# Reshaping a nanobody's interface with a bacterial calcium-binding protein

The target is a calcium-binding protein from Actinomycetota, or possibly one domain of it: MHSDDDLDELIERIAVDAYGDEGYWCFLQAIENETTSPIPATLVGVPVHLTGIDFDGDERRGLVANVERDGHATTISILDIALPDPQQTTAHVIAAYQRWLGLT

The starting binder is a nanobody: QVQLVESGGGLVQAGGSLRLSCAASGRTSSINAMGWFRQAPGKEREFVAAINLSDDSTYYADSVKGRFTISRDNAKNTVYLQMNSLKPEDTAVYYCAAHLLTTKDYPLDRRYAYWGQGTQVTVSS

In silico complex, binder last:
């Protein structure tokens, strides 16, 4: 499901003609389109719920995930969460984001 | 790479009117909606109005409904905020902002990618 060619095709669909930091906004929209929050996730092995995704303009941090556990919410890099099914569409778009950043 | 420049602010007496303009330049085809926010000294920035550029639907904060009207020109490069029946509590710096997402979460300022520098509106009693 996640071949390099598949990811490169997805990146082109998501970020076609994006300029500057517009790529972050394009990926934000793509991930939100595939995600019906809240969804289960883990943060370094700890169960959390992913409640939303944002971009605060800081390219060093990139896209961020809003996560919640036991009524406590925090915001972390989307790269620090894991989804329980790596084949789900949300995980596929996040993989494309990671590849667009040059991390894979 | 969108620049937003507000104009039209100034000093006006209560009950008066002002029209704010926001000119967008650069890669404007990526903008799906335009919004206005305002911030009074010592207060949080608050949503005022937004217009969806694909269908011209409009959205207003309750505090301005019936008094303020958002509109845009045919080229989609300029939006306007007509402010009527102004009150001293409307005094604030008014900011134009560009919403690139297709979501309709217009009151949430964190969802806007580009911001102008603001124009001061002062309503005297």
């Amino acid at each position: 499901m996640h071949s390099d060619d598949d990811l490169d095709e997805l990146i082109e669909r998501i970020a076609v003609d994006a300029y500057g930091d517009e790529g972050y906004w394009c990926f934000l929209q793509a991930i939100e389109n595939e995600t019906t929050s809240p969804i289960p996730a883990t943060l370094v092995g700890v169960p959390v719920h992913l409640t939303g995704i944002d971009f605060d303009g800081d390219e060093r941090r990139g896209l961020v995930a809003n996560v919640e556990r036991d009524g406590h919410a925090t915001t972390i890099s989307i790269l620090d969460i894991a989804l329980p099914d790596p084949q789900q569409t949300t995980a596929h778009v996040i993989a494309a984001y990671q590849r667009w950043l040059g991390l894979t | 790479q969108v620049q937003l420049v507000e104009s039209g602010g100034g000093l006006v007496q209560a009950g008066g009117s002002l029209r704010l303009s926001c000119a967008a330049s650069g890669r404007t085809s990526s903008i799906n909606a335009m919004g206005w926010f305002r911030q009074a000294p010592g207060k949080e920035r608050e949503f005022v109005a937004a217009i969806n550029l694909s269908d011209d639907s409009t959205y207003y904060a309750d505090s301005v409904k019936g008094r303020f009207t958002i509109s845009r020109d045919n080229a989609k490069n300029t939006v306007y905020l007509q402010m009527n029946s102004l009150k001293p509590e409307d005094t604030a710096v008014y900011y134009c902002a560009a919403h690139l997402l297709t979501t309709k979460d217009y009151p949430l300022d964190r969802r806007y990618a580009y911001w102008g520098q603001g124009t001061q509106v002062t309503v005297s009693s």

The target's site comprises an acidic loop (Val16 to Asp21), a helical face (Glu22 to Glu32) with Trp25 at its center, and a strand bearing Ile53 and Asp54. The binder's CDR1 reaches toward the loop, while CDR3 covers the helix and strand. Nanobody numbering is sequential along the chain.

All structures and binding outcomes here are computed, not measured. Each candidate is built on and compared with the baseline, the best design so far, initially the starting nanobody.

## L101Y and Y112M

The binder's Leu101 rests against target Trp25, Leu28 and Gln29, while its Tyr112 only grazes Trp25. For this variant, we'd expect weaker binding than the baseline's. No reliable pose emerges, but tyrosine may be too bulky for leucine's place on the helix.

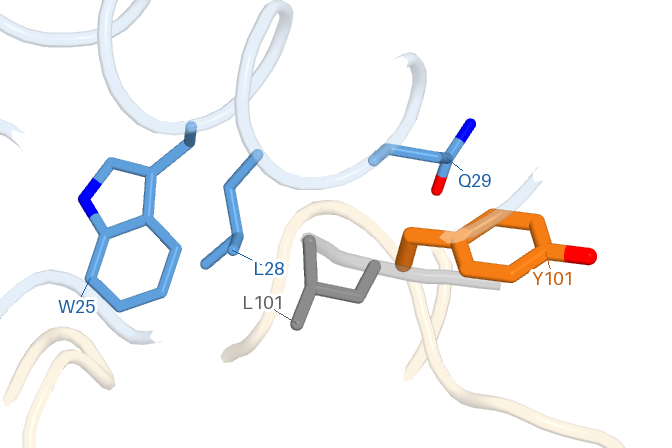
L101Y is overlaid on the baseline pose near Trp25, Leu28 and Gln29, with the old side chain gray, the new one orange and target residues blue. Only one of the repeated predictions is pictured each time, with dashes for its possible hydrogen bonds; the text counts only contacts that most of the models share.

## R27L and R110K

The binder's Arg27 forms a salt bridge with target Glu22, hydrogen-bonds to the Asp17 backbone and lies against Asp17 and Tyr19. Its Arg110 pairs with target Asp54. Following these swaps, the nanobody is predicted to bind more weakly. Its placement is uncertain. Lysine preserves the charge at 110, whereas leucine can reproduce none of Arg27's polar bonds, a plausible cost.

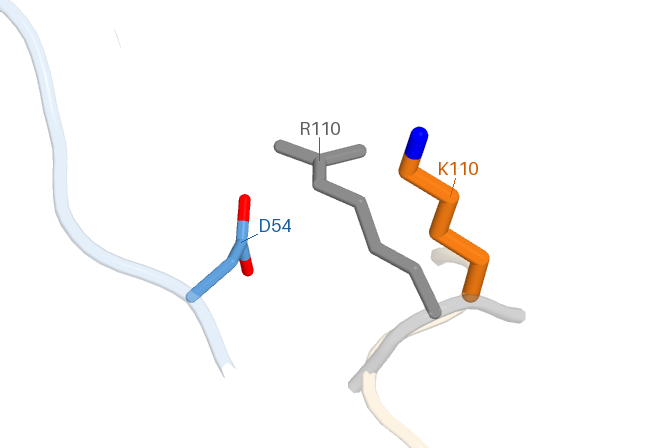
R110K is overlaid on the baseline pose beside target Asp54.

## R27T and L100Q

These swaps replace the binder's Arg27, the partner of target Glu22, and Leu100, which leans on target Trp25. If they are made, the nanobody should bind far worse, according to the model. The pose is unresolved. Threonine is short and uncharged, and glutamine probably makes a poorer cover for an indole ring.

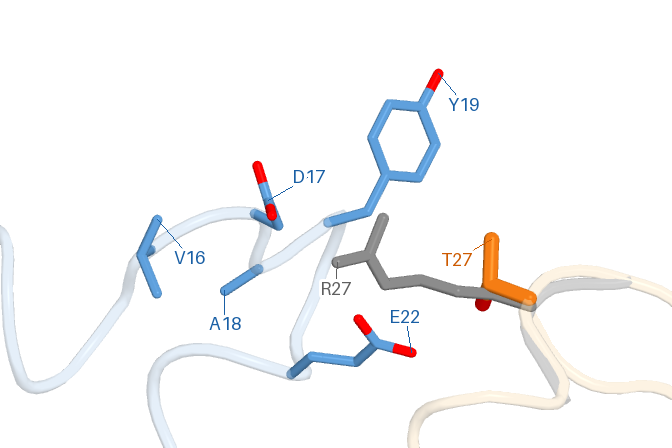
R27T is overlaid on the baseline pose near target Asp17, Tyr19 and Glu22.

## T102I and Y112H

The binder's Thr102 lies against target Gln29, hydrogen-bonding through both backbone and side chain; Tyr112 is at the fringe of target Trp25. For binding, this pair is predicted to be detrimental. No dependable complex shows why, though isoleucine puts a larger, nonpolar group beside a polar amide.

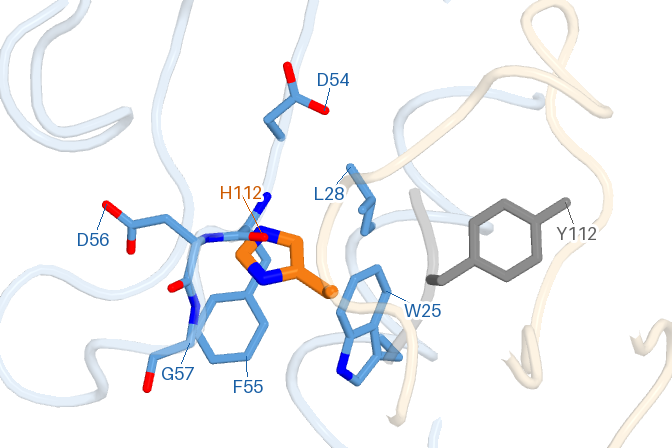
Y112H is overlaid on the baseline pose near target Trp25, Leu28 and Asp54.

## R110L and R111F

The binder's Arg110 and Arg111 both form salt bridges with target Asp54, and Arg111 also engages Glu32 and the Ile53 backbone. For this variant, we'd expect much weaker binding. The model cannot place it securely, likely because hydrophobic side chains leave these carboxylates without counter-charges.

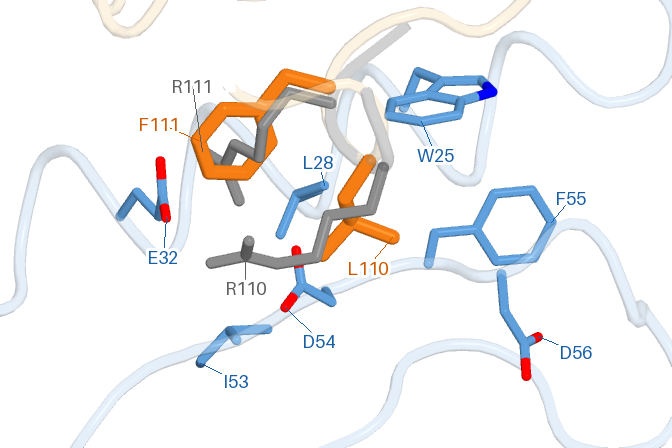
R111F and R110L are overlaid on the baseline pose near target Glu32, Ile53 and Asp54.

## R110Y and Y112N

Here the binder gives up Arg110, paired with target Asp54, and Tyr112, which skims target Trp25. Following the swaps, predicted binding is weaker. The geometry is uncertain. Tyrosine cannot form a salt bridge, though the retained Arg111 may soften that loss.

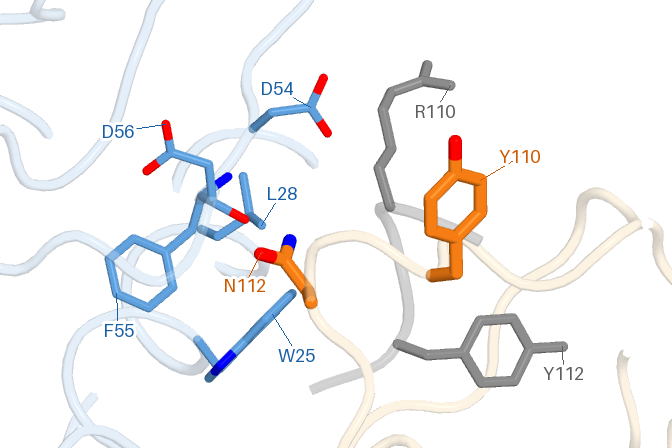
Y112N and R110Y are overlaid on the baseline pose near target Trp25 and Asp54.

## R110Y and Y114Q

The same swap at the binder's Asp54 partner now accompanies one at Tyr114, which hydrogen-bonds to target Asp21. If both are made, the nanobody is expected to bind far worse. Again no pose is trustworthy. Since the preceding candidate shares R110Y, the steeper drop suggests that Y114Q costs more than Y112N, perhaps because glutamine lacks tyrosine's rigid reach.

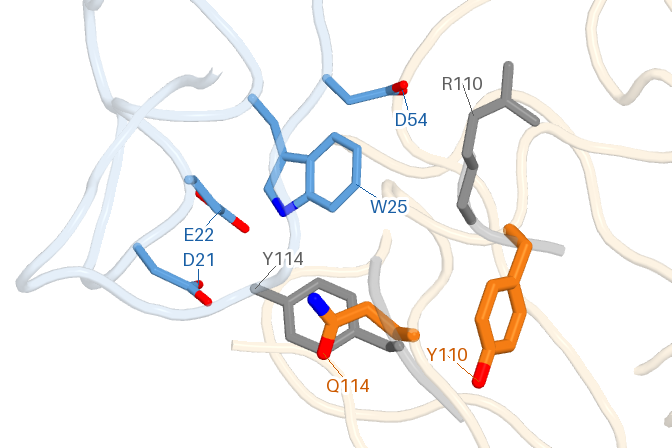
Y114Q and R110Y are overlaid on the baseline pose near target Asp21, Trp25 and Asp54.

## A33L and T102E

The binder's Ala33 has no persistent target contact, while Thr102 bonds to target Gln29. For binding, the combination is predicted to be highly detrimental. No clear binding mode is found. Glutamate may be repelled by the acidic surface, and leucine could crowd the nanobody's own loops.

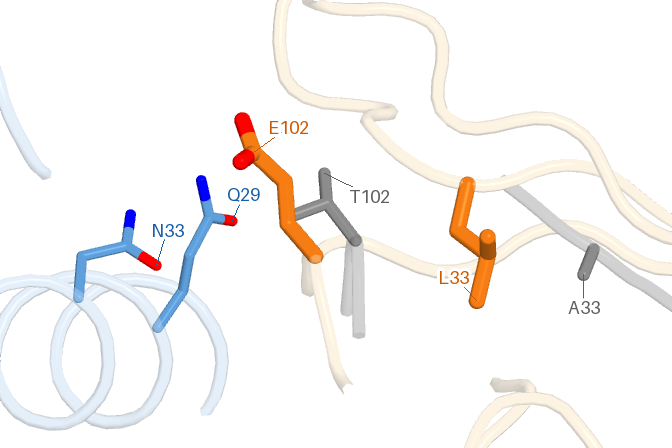
T102E and A33L are shown with target Gln29 and Asn33.

## T102N and Y114N

The binder's Thr102 and Tyr114 hydrogen-bond to target Gln29 and Asp21, respectively. For the double-asparagine variant, we'd expect binding far weaker than the baseline's. Its pose is undetermined. Polarity alone seems insufficient: asparagine has neither threonine's shape nor tyrosine's length.

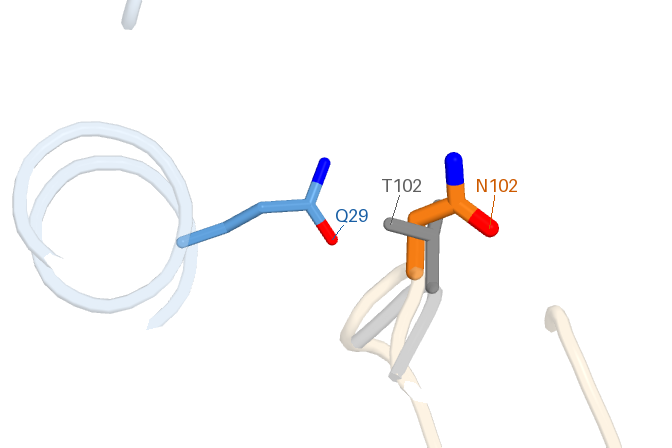
T102N is overlaid on the baseline pose beside target Gln29.

## S29F, S30R and L53F

The binder's Ser30 brushes target Glu22, while Ser29 and Leu53 make no lasting contact. Following these swaps, the nanobody is predicted to bind much more strongly, and this candidate becomes the baseline.

The new Arg30 lies along target Glu22, forms a salt bridge with it and hydrogen-bonds to the Val16 backbone. The binder's Gln1 and Arg27 also settle against Glu22. Arginine's long arm and charged tip suit this acidic corner, making S30R the likeliest contributor. Neither phenylalanine steadily touches the target, but either could help by shaping the loops.

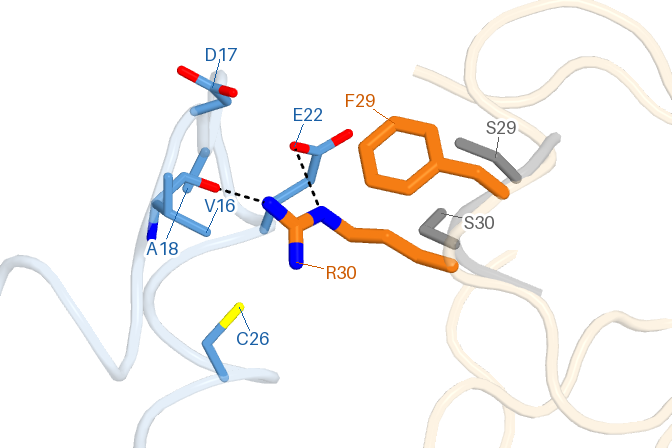
S30R and S29F are shown with target Val16, Asp17, Ala18, Glu22 and Cys26.

## N32K and Y112W

The binder's Asn32 has no steady partner, and Tyr112 lightly touches target Trp25. If both are swapped, the nanobody is expected to bind better, so the pair is carried forward.

Lys32 makes no regular contact and Trp112 remains peripheral. Elsewhere, the binder's Arg30 meets target Cys26 and Tyr114 closes against Asp21, while Gln1 leaves Glu22. The gain may be indirect, through added positive charge or better-supported loops.

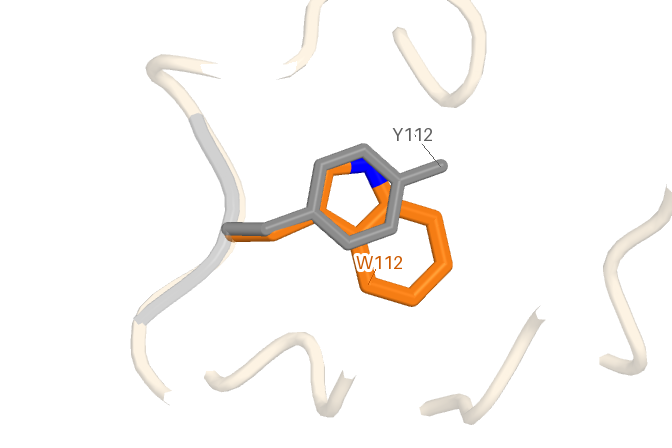
Y112W is shown with no target residue close enough to draw.

## R30F, L100T and Y114M

The binder's Arg30 bonds to target Glu22 and the Val16 backbone and touches Ala18 and Cys26. Leu100 covers target Trp25, and Tyr114 holds Asp21. For binding, these swaps are predicted to be severely detrimental. No convincing pose remains. Losing a charge, a hydroxyl and some nonpolar surface probably weakens several anchors at once.

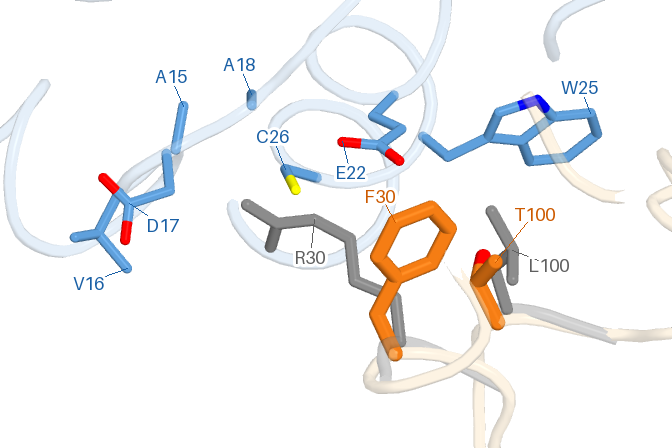
R30F and L100T are overlaid on the baseline pose near target Val16, Glu22, Trp25 and Cys26.

## M34T and T103S

The binder's Met34 has no stable target contact, and Thr103 just reaches target Gln29 and Glu32. For this variant, we'd expect stronger binding, and it becomes the baseline.

Neither new residue holds the target. The binder's Arg111 now rests against target Trp25 and Asp54, while Arg30 withdraws from Ala18 and Cys26 and Thr102 loses its side-chain bond to Gln29. The smaller side chains may let the loops resettle, but these mixed changes do not clearly explain the gain.

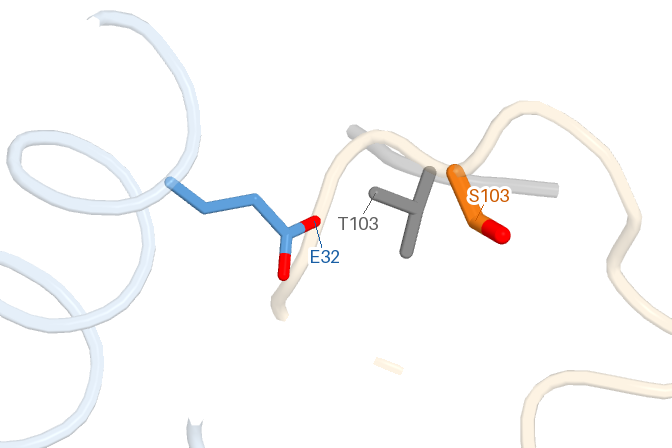
T103S is shown with target Glu32.

## L100F and L101V

The binder's Leu100 and Leu101 both press on target Trp25, with Leu101 extending to Leu28 and Gln29. Following these swaps, predicted binding is much weaker. Phe100 and Val101 keep the same partners, and Thr102 even regains its side-chain bond to Gln29, so the contacts do not explain the drop. A larger ring beside a shorter, branched side chain may simply fit less snugly.

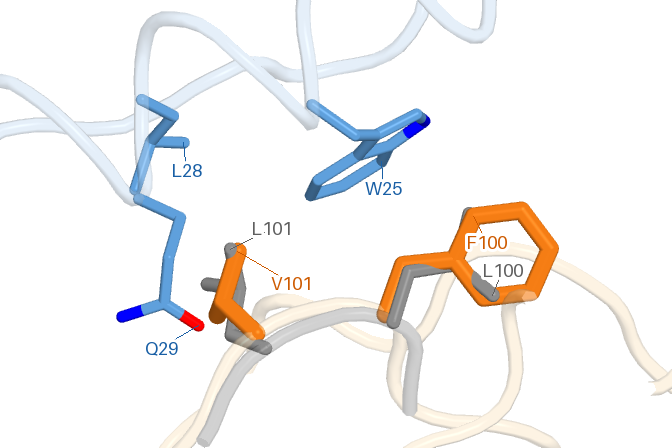
L101V and L100F are shown with target Trp25, Leu28 and Gln29.

## R30Y and L101F

The binder's Arg30 now bonds to the backbones of target Val16 and Asp17 as well as to Glu22, while Leu101 sits on the helix. If both become aromatic, the nanobody is expected to bind far worse. The complex is poorly defined. Tyrosine forfeits the salt bridge, and phenylalanine may be too broad for leucine's place.

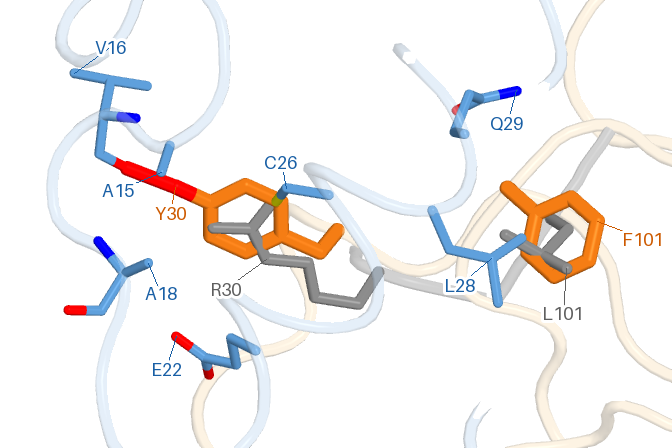
R30Y and L101F are shown with target Val16, Glu22, Leu28 and Gln29.

## T102P and W112Y

The binder's Thr102 retains a backbone hydrogen bond to target Gln29, and Trp112 has no consistent contact. For binding, these swaps are predicted to be detrimental.

The pose shifts. Pro102's backbone bonds to target Asn33, the binder's His99 takes up Gln29, and Tyr112 grazes Trp25 and Gln29. Both binder leucines leave Trp25, with Leu100 moving to Glu22 and Cys26, and Arg30 releases the Asp17 backbone. Proline, rigid and lacking an amide hydrogen, may redirect CDR3, and the new contacts apparently fail to compensate.

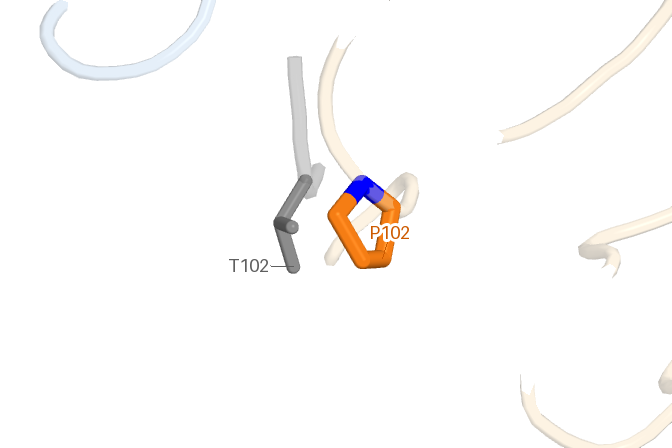
T102P is shown with the earlier binder overlaid on the new pose and no target residue close enough to draw.

## R27Y and L101V

The binder's Arg27 engages target Asp17, Tyr19 and Glu22, and Leu101 spans Trp25, Leu28 and Gln29. For this variant, we'd expect far weaker binding. No credible pose is obtained. Lost charge and shortened nonpolar reach could both contribute.

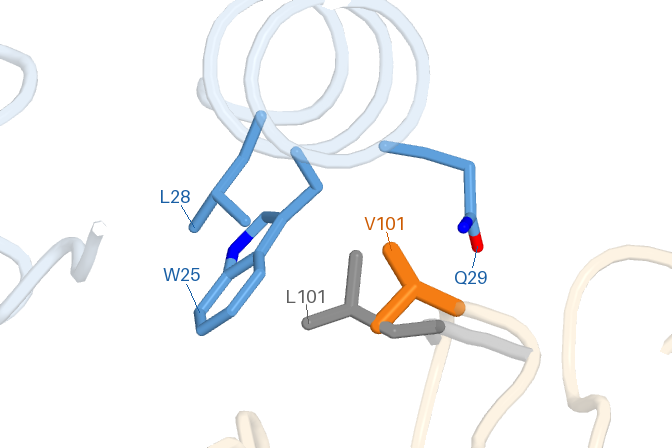
L101V is overlaid on the baseline pose near target Trp25, Leu28 and Gln29.

## The resulting design

The best design carries S29F, S30R, N32K, M34T, L53F, T103S and Y112W. It has a confidently modelled interface and is predicted to bind far better than the starting nanobody.

Its sequence is: QVQLVESGGGLVQAGGSLRLSCAASGRTFRIKATGWFRQAPGKEREFVAAINFSDDSTYYADSVKGRFTISRDNAKNTVYLQMNSLKPEDTAVYYCAAHLLTSKDYPLDRRWAYWGQGTQVTVSS

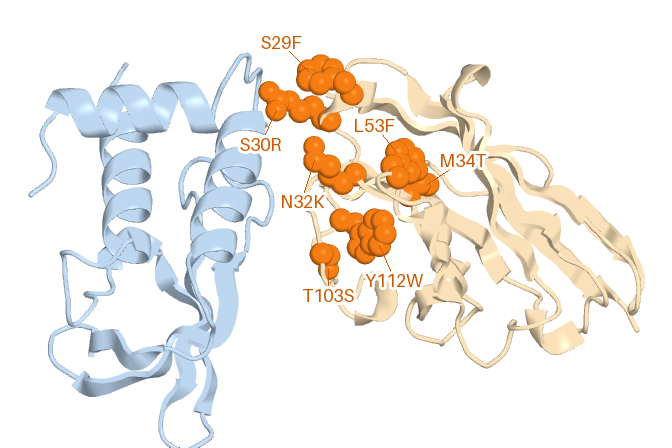
The final complex shows the target in pale blue, the binder in pale orange and the changed side chains as orange spheres.

## What this target asks of a binder

The predictions favor a nonpolar center flanked by positive charge. The binder's Leu100, Leu101 and Ala113 cover target Trp25. On one side, Arg27 and Arg30 pair with target Glu22 and bond to the loop backbone. On the other, Arg111 pairs with target Glu32, bonds to the Ile53 backbone and lies against Trp25 and Asp54. Thr102's backbone holds target Gln29, and Tyr114 reaches Asp21. The binder's Arg110 is less certain: every candidate replacing it is predicted to bind worse, yet it has no steady contact in the final complex.

The predictions disfavor neutralizing the arginines, resizing the leucines or making them polar, and replacing Thr102 or Tyr114. Gains come instead from candidates that alter positions with little or no initial contact and leave the anchors intact. Because every candidate combines swaps, each position's individual role remains an inference.